The surface this minibinder covers on its target, a phosphotransferase from Vulcanisaeta, consists of an exposed strand, a neighbouring helix and nearby loops. All structures and binding effects described here come from a model, and none has been measured.

Target sequence: MSTRIAGLVADLLMRTCNAISVERQQFMSGSRYMVRFSGDSNVEVHLVDKDEKLFAEFWINTYATPIMIIEYMRSNTEPYNICREICILIRIMNESILGRKKQANIKANQVNSLIPSS

Starting binder, 63 residues: MDKYVELEDGAVIEMYKNEDGSYNVFLYIVDKNGELTQIYNMTISDMTMDEITELLIKFLDQL

The binder's fourth strand pairs with target Ile67, Ile69 and Glu71 through backbone hydrogen bonds, while its helix rests against target Glu85, Ile88, Leu89 and Ile92. Each candidate makes substitutions in the reference, the best binder so far, and is compared with it.

What does Leu63Phe do at the binder's final residue?

Prediction: The candidate comes out behind. Leucine only grazes target Arg84, Glu85 and Ile88, whereas phenylalanine rests against all three. However, binder Gln62 loses its backbone hydrogen bond to target Arg84 and its contact with target Ile92, which may outweigh the gain.

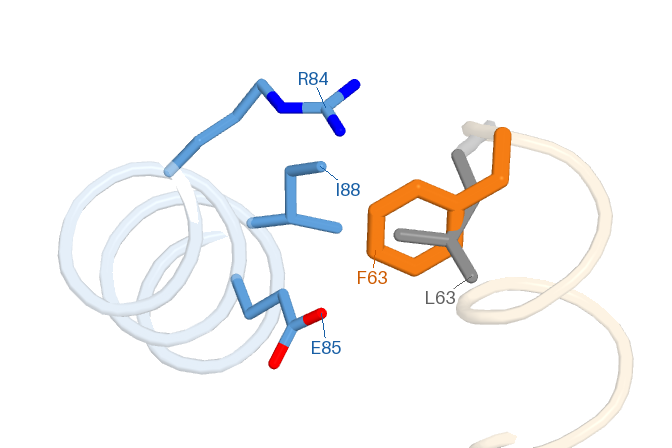
Leu63Phe, with the old side chain gray, the new one orange and target Arg84, Glu85 and Ile88 blue. Dashes in these pictures mark polar contacts in a single prediction; the text follows the consensus of the predictions, so the two can differ.

How does Asn41Met/Met42Gly fare in the pairing strand?

Prediction: By the model, it is far less likely to bind. In the reference, Asn41 hydrogen-bonds to target Glu71 and Met42 lies against target Ile70; the candidate cannot be placed reliably. Glycine may remove packing and loosen the strand, but neither substitution is tested alone.

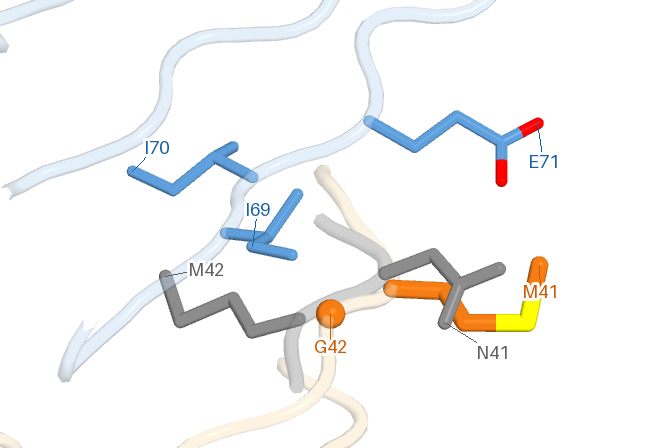
Asn41Met/Met42Gly overlaid on the reference pose, near target Ile69, Ile70 and Glu71.

What follows from Tyr40Val/Phe59Trp, in the strand and helix?

Prediction: The pair is expected to be deleterious. Binder Tyr40 touches target Tyr72 and hydrogen-bonds to target Glu85, while binder Phe59 sits against the target helix. The candidate has no dependable pose, so its contacts cannot show which change matters.

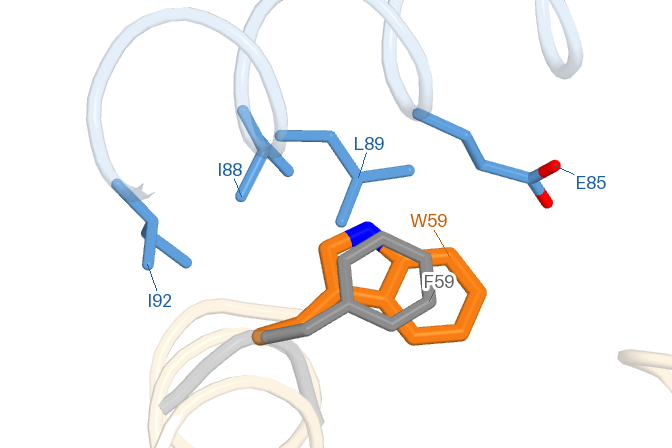
Phe59Trp overlaid on the reference pose, near target Glu85, Ile88, Leu89 and Ile92.

What about Leu55Met in the binder helix?

Prediction: This candidate comes out ahead and becomes the reference. Both side chains meet target Met68 and Ile92, and binder Leu63 gains a backbone hydrogen bond to target Arg84. Flexible, unbranched methionine may let the helix settle more comfortably.

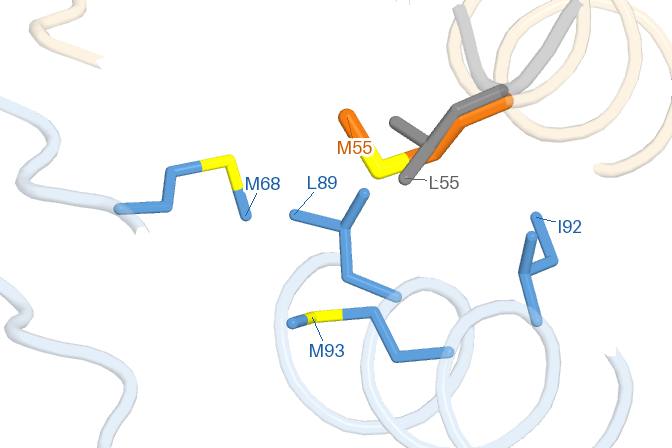
Leu55Met beside target Met68, Leu89, Ile92 and Met93.

How does the binder respond to Met55Arg/Leu63Asp?

Prediction: Binding becomes much less likely in the model, and no trustworthy pose emerges. Arginine would bring charge to where Met55 meets the nonpolar target Met68 and Ile92. Aspartate would replace a leucine touching the acidic target Glu85. Either could be costly.

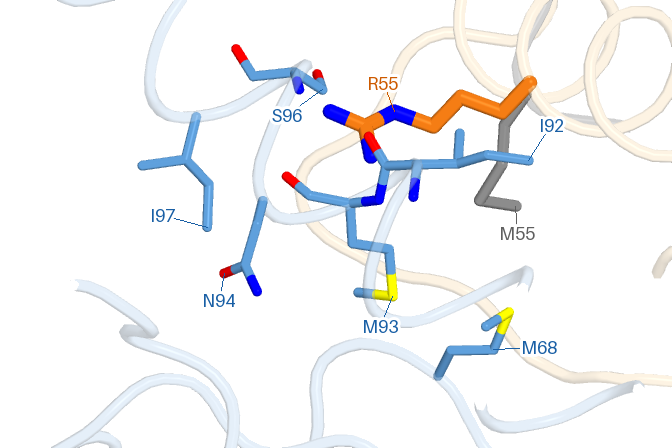
Met55Arg overlaid on the reference pose, near target Met68, Ile92 and Met93.

What is the effect of Phe59Val in the helix?

Prediction: It falls far behind. Phenylalanine spans target Glu85, Ile88 and Leu89, but valine reaches only Leu89. Binder Met47, Met55 and Leu63 also lose their respective contacts with target Ile67, Met68 and Arg84, suggesting that the ring helps seat the wider interface.

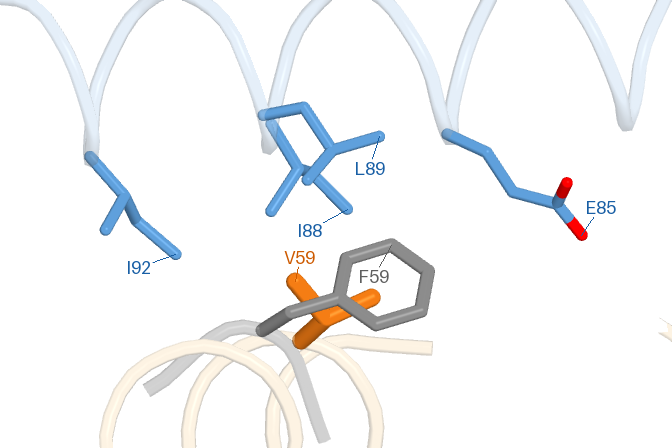
Phe59Val facing target Glu85, Ile88, Leu89 and Ile92.

Where does Thr43Pro/Met55Phe rank?

Prediction: The model finds it strongly deleterious. In the reference, Thr43 pairs backbone to backbone with target Ile69, and Met55 touches target Met68 and Ile92; the candidate's placement is uncertain. Proline lacks the amide hydrogen used in strand pairing, though this pair alone cannot establish the cause.

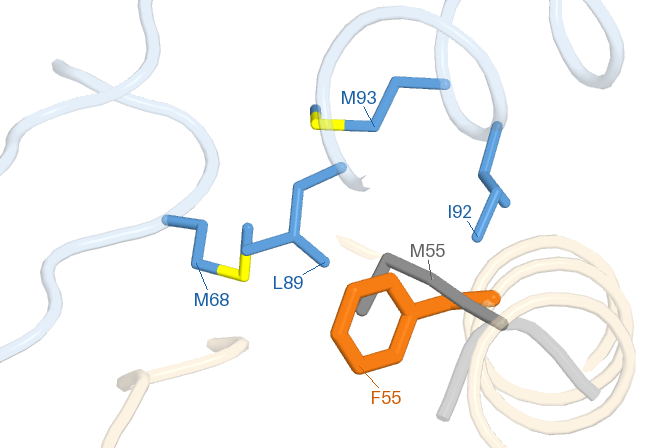
Met55Phe overlaid on the reference pose, near target Met68, Leu89, Ile92 and Met93.

What does Asp46Met do in the loop after the pairing strand?

Prediction: The effect is neutral, and Asp46 stays. Methionine keeps aspartate's contact with target Ile67 and adds target Tyr63, but that extra packing apparently brings little.

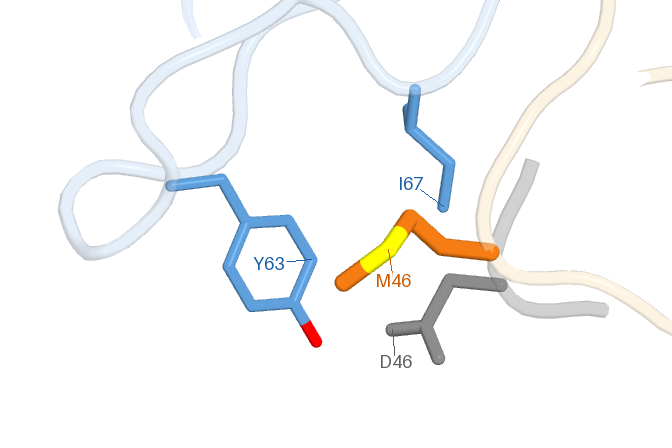
Asp46Met next to target Tyr63 and Ile67.

How does Met55Phe fare by itself?

Prediction: It comes out level, so Met55 remains. The ring retains target Met68 and Ile92 and also reaches target Leu89 and Met93. This nonpolar patch evidently accepts more bulk, which points to proline as the likely problem in Thr43Pro/Met55Phe.

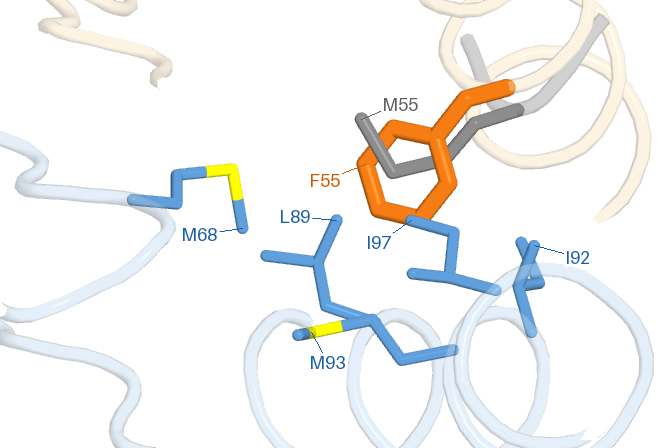
Met55Phe among target Met68, Leu89, Ile92, Met93 and Ile97.

What happens with Asn41Ser/Asp46Tyr, in the strand and loop?

Prediction: The pair is computed to be beneficial, and both are carried forward. Serine preserves the backbone pairing with target Glu71. Tyrosine keeps the contact with target Ile67, adds target Tyr63 and hydrogen-bonds to target Thr65. A ring with a polar tip may suit this loop, although serine could also contribute.

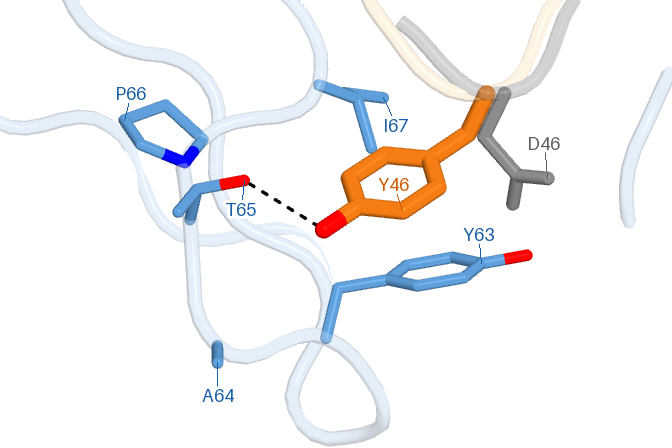
Asp46Tyr beside target Tyr63, Thr65 and Ile67.

What does Ile39Leu change, earlier in the same strand?

Prediction: By the model, the candidate is more likely to bind, and it becomes the reference. Isoleucine only brushes target Asn76, whereas leucine makes a backbone hydrogen bond to it. Binder Tyr40 meanwhile loses contact with target Tyr72. Moving the side-chain branch outward may let the backbone adjust.

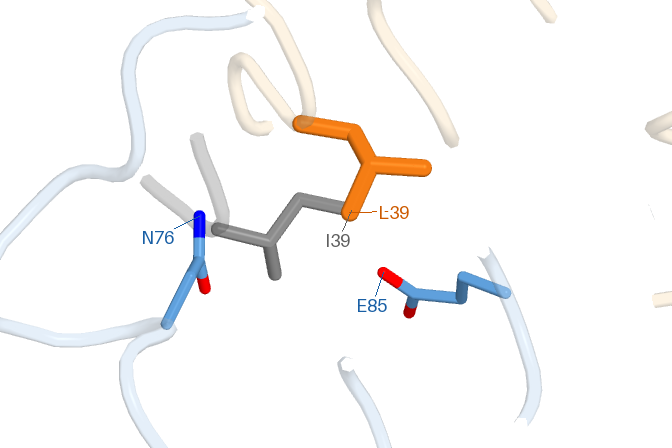
Ile39Leu with target Asn76 and Glu85.

How does the strand take Met42Gln/Ile44Val?

Prediction: The candidate trails by a wide margin. Met42 and Ile44 rest on target Ile70 and Met68, respectively; neither replacement holds a lasting contact, and the binder sits differently. Added polarity and a shorter side chain plausibly weaken this hydrophobic face, though their shares are unknown.

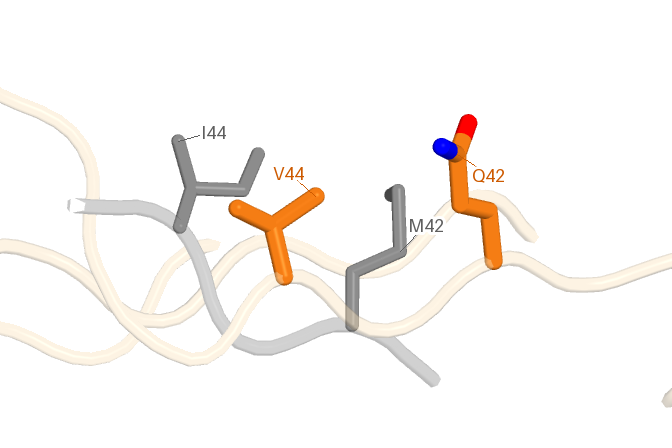
Met42Gln/Ile44Val, with the reference binder overlaid on the candidate's pose.

What comes of Leu63Tyr at the chain's end?

Prediction: It is about as likely to bind, by the model, and Leu63 is retained. Both residues make a backbone hydrogen bond to target Arg84 and touch target Glu85. Ring size alone therefore seems not to explain the earlier Leu63Phe result, obtained with a different reference.

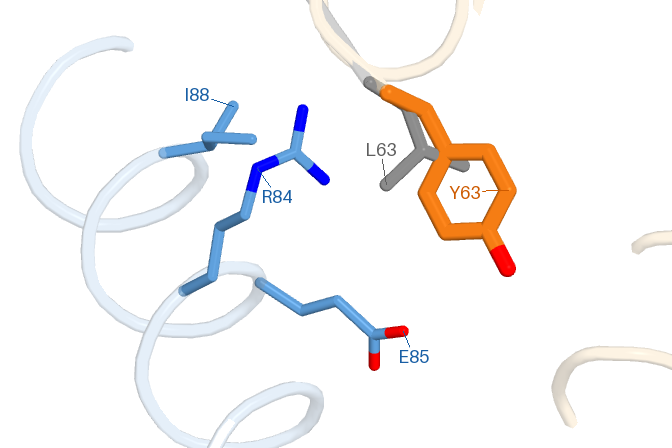
Leu63Tyr near target Arg84, Glu85 and Ile88.

What does Tyr40Val do alone?

Prediction: The substitution is neutral and is not kept. Valine still touches target Ile70 but gives up the hydrogen bond to target Glu85, while binder Met55 gains target Leu89. That bond appears dispensable, casting suspicion on tryptophan in Tyr40Val/Phe59Trp.

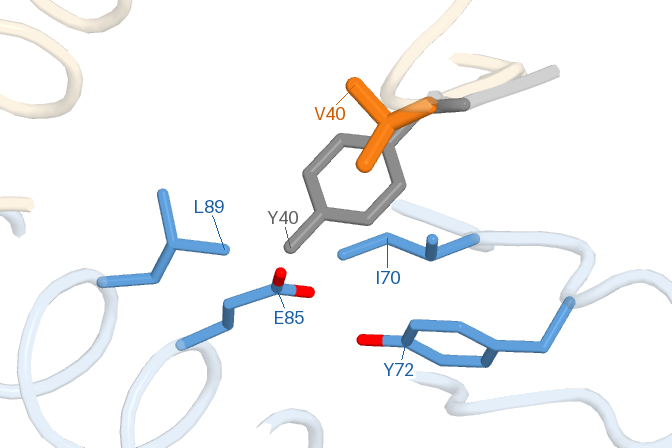
Tyr40Val beside target Ile70, Tyr72, Glu85 and Leu89.

How does Met15Leu/Tyr40Leu compare, in the second and fourth strands?

Prediction: It comes out ahead, and both leucines enter the reference. Binder position 15 has no persistent target contact before or after. Leu40 keeps target Ile70 and loses the bond to target Glu85. As the pose shifts, binder Met55 gains target Leu89 and binder Leu63 leaves target Glu85. Valine at 40 gives similar contacts, so these do not explain the gain, which could come from either substitution.

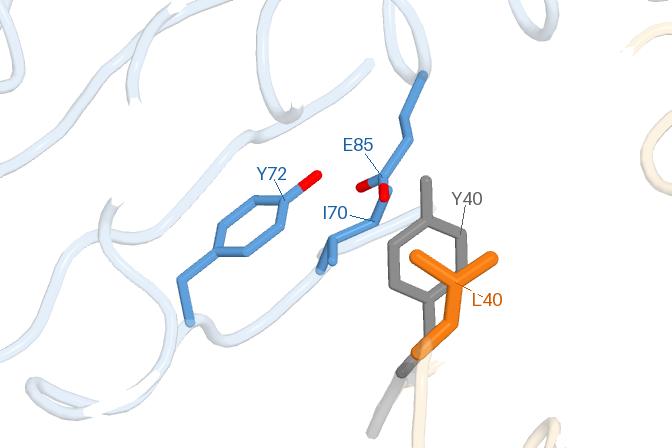
Tyr40Leu near target Ile70, Tyr72 and Glu85, with the earlier binder overlaid on the candidate's pose.

What about Tyr46Arg in the loop?

Prediction: The two rank about equally, and Tyr46 stays. Arginine still meets target Tyr63 and hydrogen-bonds to target Thr65, now to its backbone as well, but loses target Ile67. The pose shifts, and binder Gln62 loses a hydrogen bond to target Arg91. Gains and losses may cancel.

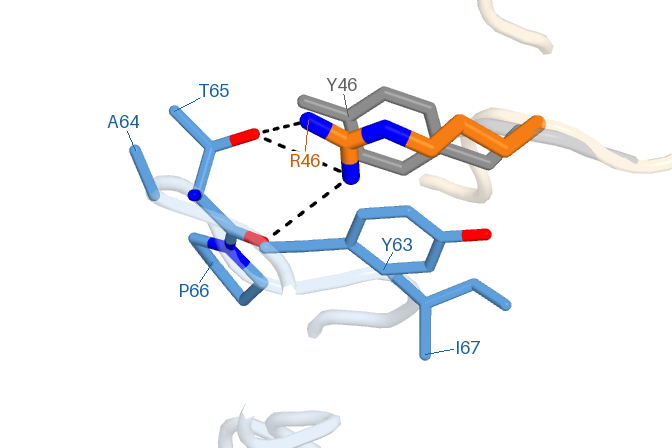
Tyr46Arg alongside target Tyr63, Thr65 and Ile67.

What results from Glu8Pro/Phe59Trp, in a loop and the helix?

Prediction: The model rates the pair deleterious. Neither residue at binder position 8 holds onto the target. Tryptophan keeps phenylalanine's contacts, adds target Ile92 and hydrogen-bonds to the backbone of target Glu85, a residue that binder Leu63 touches again. These gains do not explain the decline; ring bulk or loop strain from proline might.

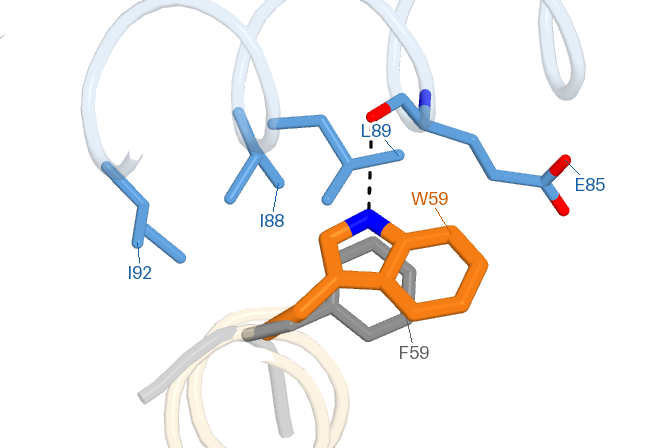
Phe59Trp facing target Glu85, Ile88, Leu89 and Ile92.

How does Met42Phe fare in the pairing strand?

Prediction: Modelled binding is essentially unchanged, and Met42 remains. Both side chains lie against target Met68 and Ile70, suggesting that either large nonpolar shape will serve.

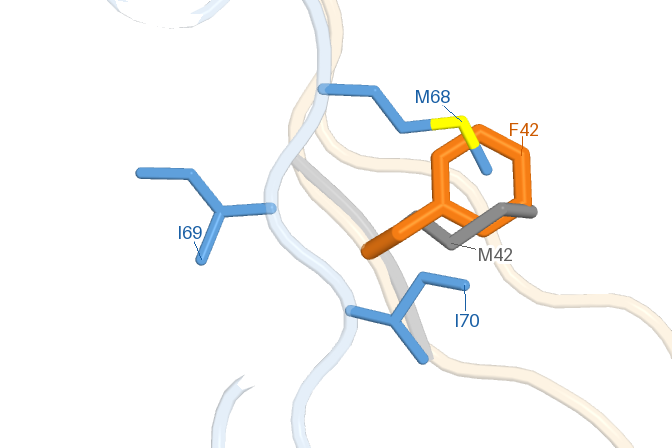
Met42Phe beside target Met68, Ile69 and Ile70.

The best design overall carries Met15Leu/Ile39Leu/Tyr40Leu/Asn41Ser/Asp46Tyr/Leu55Met. It comes out far ahead of the start in the prediction, with a confidently modelled interface.

Final sequence: MDKYVELEDGAVIELYKNEDGSYNVFLYIVDKNGELTQLLSMTISYMTMDEITEMLIKFLDQL

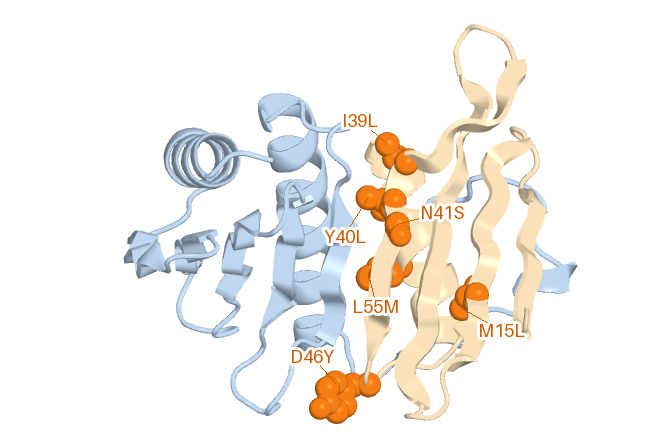
The final complex, with the target pale blue, the binder pale orange and side chains that differ from the start as orange spheres.

For this target, the predictions favor a binder strand whose positions 41, 43 and 45 pair with the backbone of target Glu71, Ile69 and Ile67. Nonpolar side chains cover target Met68 and Ile70: leucine at 40, methionine or phenylalanine at 42 and isoleucine at 44. Leucine is preferred to isoleucine at binder position 39, and position 46 accepts tyrosine or arginine, both able to reach target Tyr63 and hydrogen-bond to target Thr65.

On the binder helix, they favor methionine or phenylalanine at 55, against target Met68, Leu89 and Ile92, and phenylalanine at 59, against target Glu85, Ile88 and Leu89. Binder Gln62 and Leu63 add backbone hydrogen bonds to target Arg84.

The predictions argue most directly against valine at binder position 59 and, in the starting design, phenylalanine at 63. Paired substitutions also warn, less specifically, against glycine or proline in the pairing strand, polar or smaller residues at 42 and 44, charges at 55 and 63, and tryptophan at 59.